# Side-chain changes at the interface of a minibinder and KhpA

A phenylalanine stood out from one helix of the target, the RNA-binding protein KhpA from Chloroflexota. Beside it lay a patch of leucines, isoleucines and alanines, bordered by charged residues. A 94-residue minibinder was modelled against this surface. All structures and statements about binding here came from computation, not experiment.

Target sequence, possibly a single domain: MDYKKLHDLLEFIAKGLVNDPESVKVDSSIEENTVHLKLSVATEDIGRVIGKQGRVANSIRHLLRAAASREGMQVIMDVVEPE

Starting binder sequence: MSREEFRELIRELREFLDDVLDEIDENGDERAVRVAKRFFGTFDAMASLSKSGTEEDLDFLLFVLRRRVRFLRRAAKSREAIELFEELERYLEQ

The binder's second and third helices faced the site, with F39, T42, M46, V64, L65 and R68 surrounding the target's phenylalanine, F12. Each round made substitutions in the parent, the best binder up to that point, and was judged against it.

## The surface around target F12 and L63

Round 1 combined R31K and F39Q, and predicted binding was weaker. In the parent, R31 formed a salt bridge with target E22, and F39 lay against target F12. The variant could not be placed reliably on the target. Lysine retained the charge, so replacing an aromatic ring with a polar amide was the likelier cause. The starting design remained the parent.

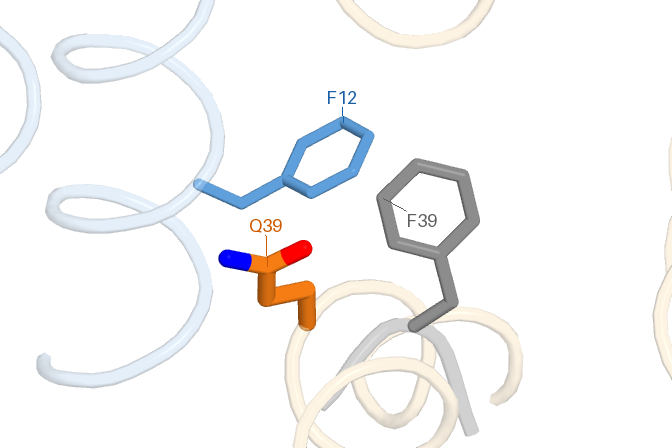
F39Q beside target F12, with the old side chain in gray, the new one in orange and target residues in blue. Dashes in these pictures mark polar contacts in a single prediction; a bond that most other predictions lack is treated as absent in the text.

In round 2, F39W, F60E and R68E were predicted to be severely damaging, and were dropped. No dependable binding mode emerged. Binder F60 had rested among target I13, S59, I60 and L63, while R68 had run along target F12, K15 and G16 and hydrogen-bonded to the F12 backbone. Glutamate probably suited neither position, since it would bury a charge at the first and could not donate that bond at the second.

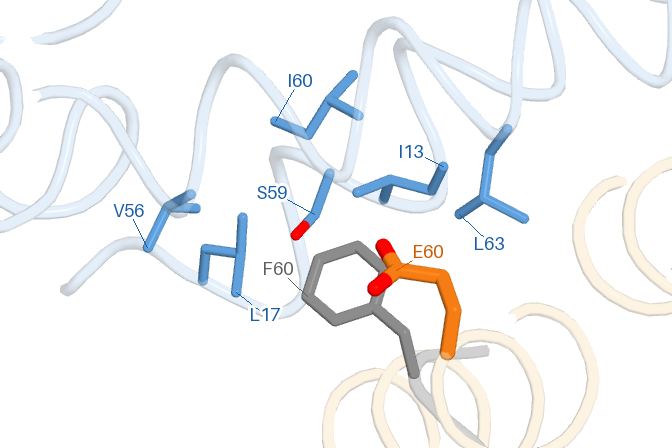
F60E, laid onto the parent's pose, with target I13, L17, V56, S59, I60 and L63.

L49M and D57E followed in round 3, and the variant was predicted to bind much more weakly. Binder L49 had fitted against target L9, L63, A66 and A67, and D57 had hydrogen-bonded to target H62. Both substitutions preserved chemical character but lengthened the side chain, and the position of the binder became uncertain. This suggested a close steric fit at one or both sites, and neither change was kept.

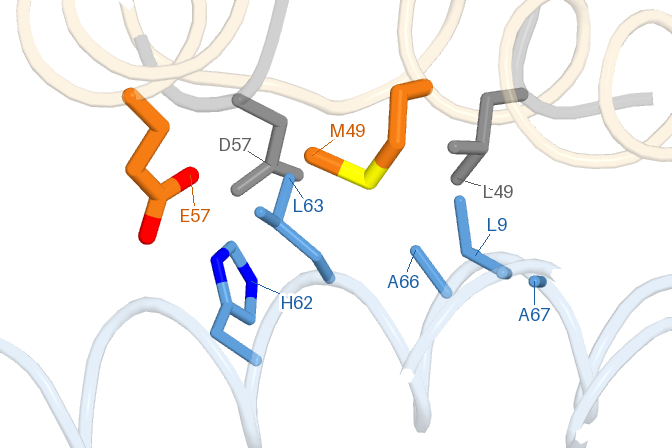
L49M and D57E with target L9, H62, L63, A66 and A67.

## The target's N-terminal helix

Round 4 introduced T42N and A45T, which were predicted to be advantageous. Like the threonine before it, N42 touched target F12, but its longer amide also hydrogen-bonded to the backbone of target L9. T45 maintained the contact with L9 using a larger side chain. Elsewhere, binder F60 reached target V56, while the contacts from R31 to target E22 and from D44 to target K5 disappeared. The new hydrogen bond was a plausible source of the gain, although the substitutions were not tested separately. This variant became the parent.

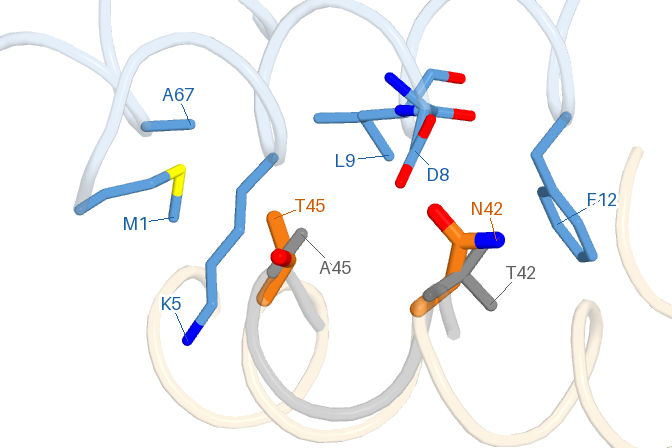
T42N and A45T near target K5, D8, L9 and F12.

For T45D with K51E, in round 5, the predicted effect was negative. D45 touched target K5 instead of L9, and the backbone hydrogen bond from binder N42 was lost. E51 removed a close approach of like charges with target R70 but formed no salt bridge there. Any electrostatic relief was apparently outweighed by placing a carboxylate beside a leucine, and the parent stood.

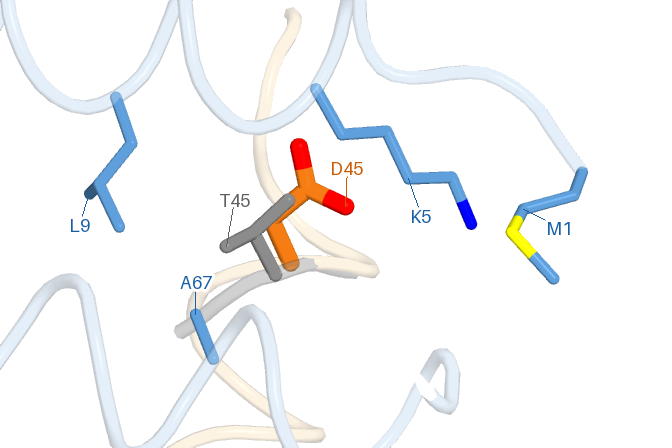
T45D with target M1, K5, L9 and A67.

## The hydrophobic patch and its rim

Round 6 tested M46K, F60L and R68A, which were predicted to destabilize the complex greatly and were discarded. No reliable pose was obtained. Lysine put a charge where M46 had met target F12, leucine offered less surface to the patch around target I13 and L63, and alanine removed the reach of R68 toward target K15 and G16. Any of these could have contributed.

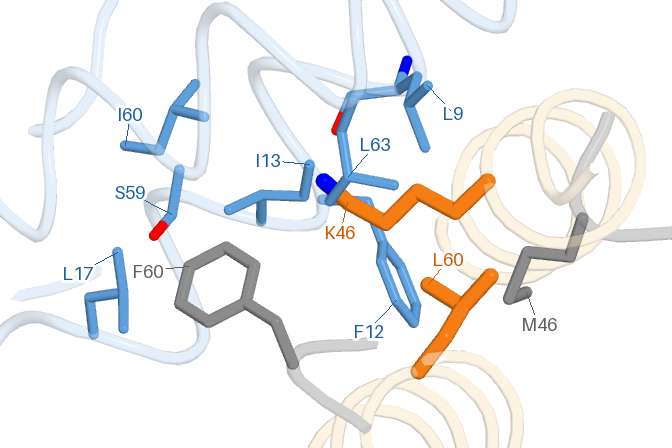
F60L and M46K, laid onto the parent's pose, near target L9, F12, I13, I60 and L63.

With S48D and F60W in round 7, predicted binding was far weaker. D48 replaced a hydrogen bond to target R70 with a salt bridge, but also came close to the like charge of target E71. W60 retained target V56, S59 and L63 while losing I13 and I60. Binder L49 lost target L63, binder F63 lost target L17, and R68 lost its backbone hydrogen bond. The bulkier indole may have been unable to settle as deeply as phenylalanine. The parent was unchanged.

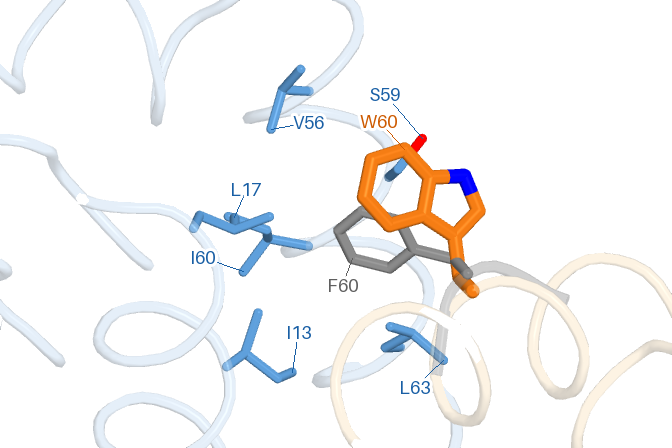
F60W with target I13, L17, V56, S59, I60 and L63.

The round 8 variant, carrying R38H, L61F and R68N, was predicted to bind more weakly and was set aside. H38 gave up a salt bridge with target E11 and only grazed target D8. F61 met target L63 as leucine had, though binder D57 lost that residue and S52 lost target R70. N68 still hydrogen-bonded to the target's F12 backbone but fell short of K15 and G16, suggesting that side-chain length mattered here.

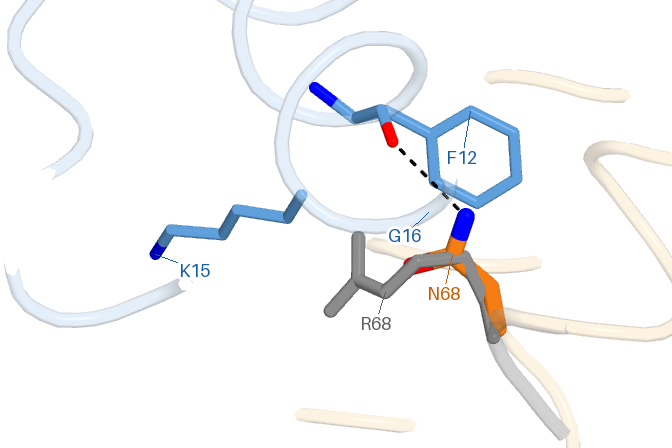
R68N with target F12, K15 and G16.

## The edge at target E11 and K15

Round 9 paired R38E with F63H, and predicted binding was much stronger. Binder R38 had paired with target E11, but in the starting model it also lay near the positive charge of target K15. E38 formed a salt bridge with K15 instead, and binder N42 gained a contact with target D8. H63 only brushed target L17, on which the phenylalanine had rested. The contacts therefore pointed to the charge reversal as the likelier benefit, without isolating it. Both substitutions passed into the new parent.

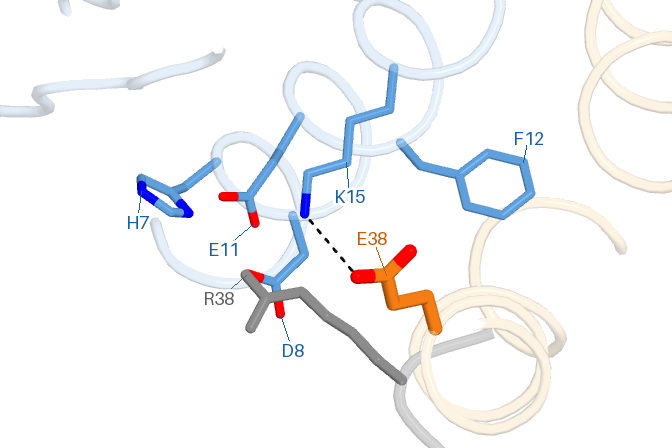
R38E near target D8, E11, F12 and K15.

E38Y and R68K, in round 10, were predicted to be highly damaging. Y38 lay against target K15 without the salt bridge, and K68 kept its backbone hydrogen bond but no longer touched K15. Binder N42 lost its contacts with target D8 and L9, and V64 lost target F12. New contacts from binder R67 to target L17, including a backbone hydrogen bond, evidently did not compensate. The parent was retained.

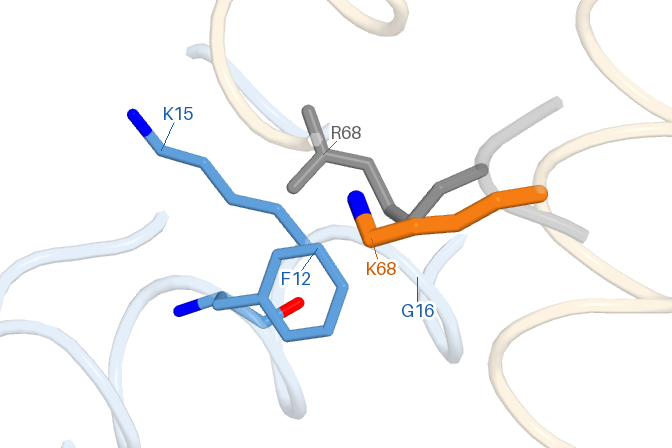
R68K with target F12, K15 and G16.

## The target helix bearing L63 and R70

Round 11 made S48W and L49W, with a strongly negative predicted effect. W48 moved from target R70 to K5, L6 and A67, while W49 exchanged target L63, A66 and A67 for L9. Binder S52 and N42 lost their hydrogen bonds to the target backbone. The adjacent indoles probably displaced the binder's second helix, and the pair was rejected.

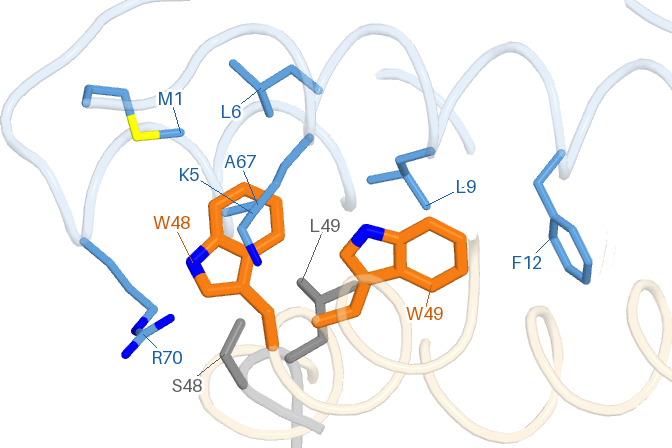
L49W and S48W near target K5, L6, L9, A67 and R70.

In round 12, F39W and K51V were predicted to be tolerated, with essentially no change, so the parent stayed. W39 still lay on target F12, which suggested that the glutamates had been the main problem in round 2. V51 touched target R70 without lysine's like charge. Binder V64 lost target F12 and R68 lost target K15, so small gains and losses may have cancelled.

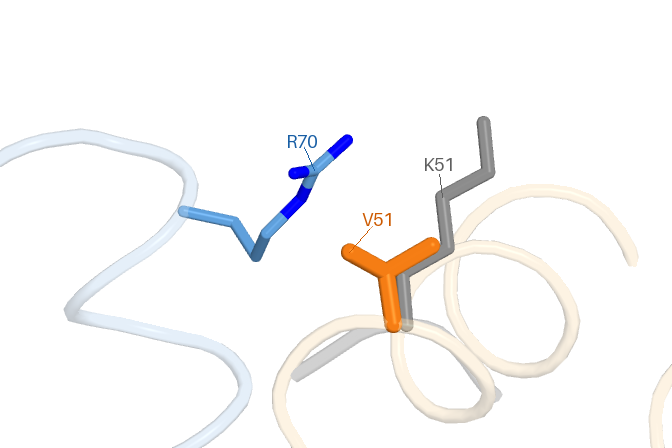
K51V beside target R70.

L49Q and V64L were combined in round 13 and predicted to destabilize the complex severely. The variant had no well-defined placement and was not kept. Glutamine brought a polar group to the nonpolar surface of target L63, A66 and A67, and leucine may have crowded the space that V64 occupied against target F12 and I13.

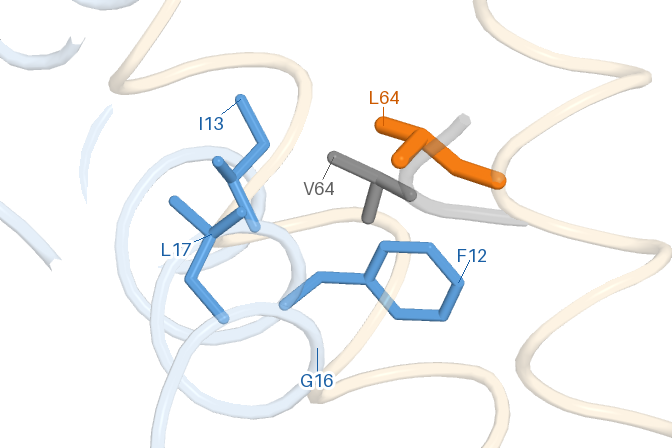
V64L, laid onto the parent's pose, with target F12, I13, G16 and L17.

## Target F12 and the surface toward P21

The round 14 design, with F39I, L61Y and R67T, was predicted to bind far more weakly. I39 still met target F12, and Y61 extended beyond target L63 to L9 and F12. T67 touched target G16 but lacked arginine's hydrogen bond to its backbone. Binder M46 lost target F12, and N42 lost target D8 and L9, perhaps because the tyrosine intruded on the second helix's footing. The parent remained in place.

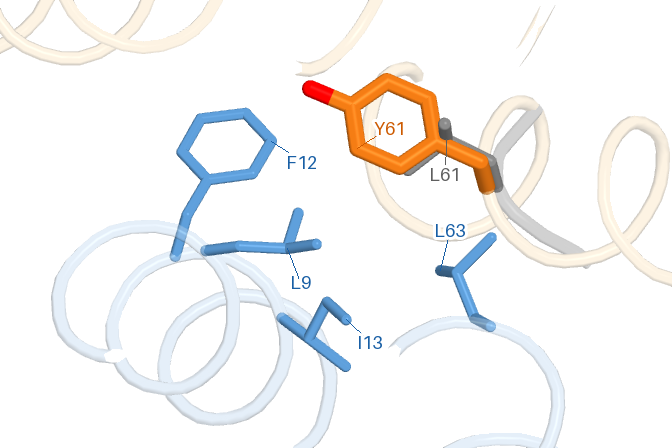
L61Y with target L9, F12, I13 and L63.

Round 15 brought E38D, M46D and V64R, and predicted binding was much weaker. The binder could not be positioned with confidence. Aspartate shortened the side chain that had paired with target K15, while D46 and R64 placed charges where nonpolar residues had met target F12 and I13. The cost of burying those charges was a likely explanation, and none of the changes was carried forward.

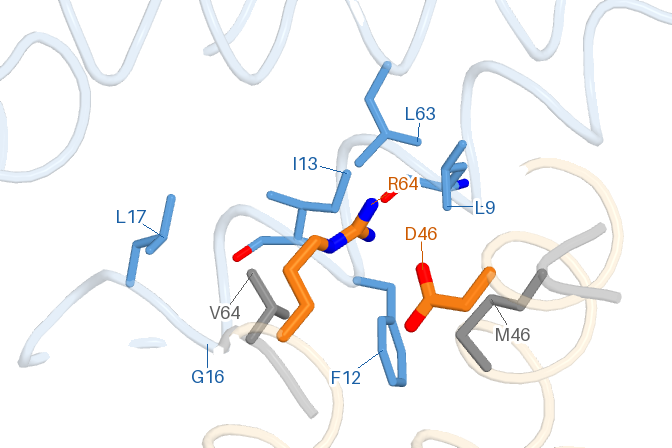
V64R and M46D, laid onto the parent's pose, near target L9, F12, I13 and L63.

In round 16, E38Y with N42H was predicted to be very damaging and was dropped. Y38 hydrogen-bonded to target E11 and touched F12, but the salt bridge with K15 was gone. H42 bonded to the backbone of target D8 instead of L9, and binder R68 lost its backbone hydrogen bond. As in round 10, tyrosine's contacts appeared to be a poor exchange for the charge pair.

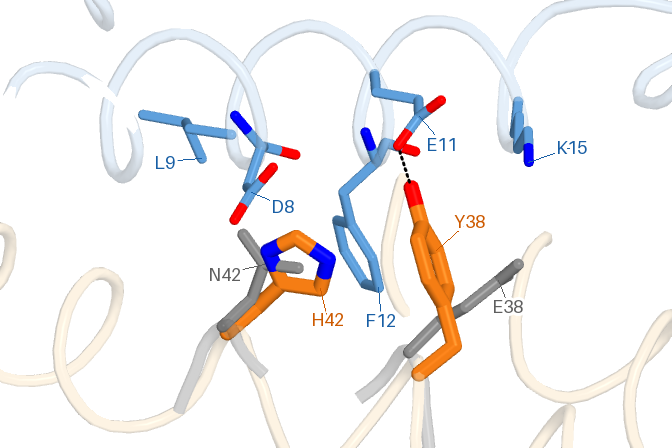
N42H and E38Y with target D8, L9, E11, F12 and K15.

Round 17 combined E26R, F71Y and F85L, which were predicted to stabilize the complex. F71 had made no persistent contact in the parent, whereas Y71 rested on target P21, as aromatic rings often do on proline. Positions 26 and 85, in the first and fourth helices, had no lasting target contact before or after. Binder M46 lost target F12 and R68 lost its backbone hydrogen bond, so the contacts explained the gain only partly. All three substitutions were kept.

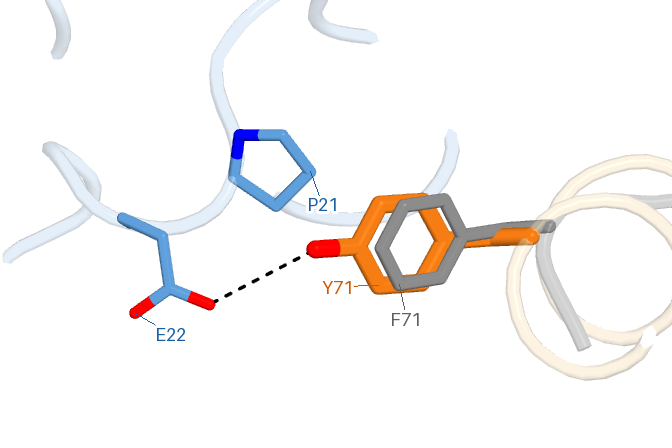
F71Y with target P21 and E22.

## The resulting interface

The round 17 variant was the best overall. It carried E26R, R38E, T42N, A45T, F63H, F71Y and F85L, had a confidently modelled interface, and was predicted to bind much more tightly than the starting design.

Final binder sequence: MSREEFRELIRELREFLDDVLDEIDRNGDERAVRVAKEFFGNFDTMASLSKSGTEEDLDFLLHVLRRRVRYLRRAAKSREAIELLEELERYLEQ

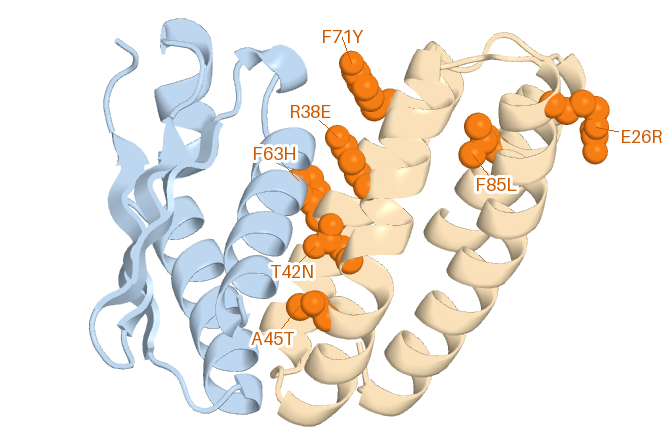
The whole final complex, with the target in pale blue, the binder in pale orange and side chains that differ from the start as orange spheres.

No substitution was tested alone, so preferences at individual positions remained inferences. The predictions favored a closely fitted nonpolar core: binder F60 in the patch around target I13, I60 and L63, L49 against target L63, A66 and A67, and L61 on target L63. Around target F12, they favored an aromatic residue at binder position 39, with V64 and L65 alongside.

At the rim, they favored a glutamate at binder position 38 to pair with target K15, an asparagine at 42 to reach the target's L9 backbone, and a small uncharged residue at 45. The long R68 lay across target F12, K15 and G16, although its hydrogen bond appeared dispensable, and Y71 covered target P21. Binder S52, D57 and R67 kept hydrogen bonds to target A66, H62 and G16, respectively, and R34 paired with target E22. The predictions disfavored designs that put charged or polar groups in the core, enlarged positions 49, 60, 61 or 64, or shortened R68. Removing the like charge opposite target R70 brought no evident benefit.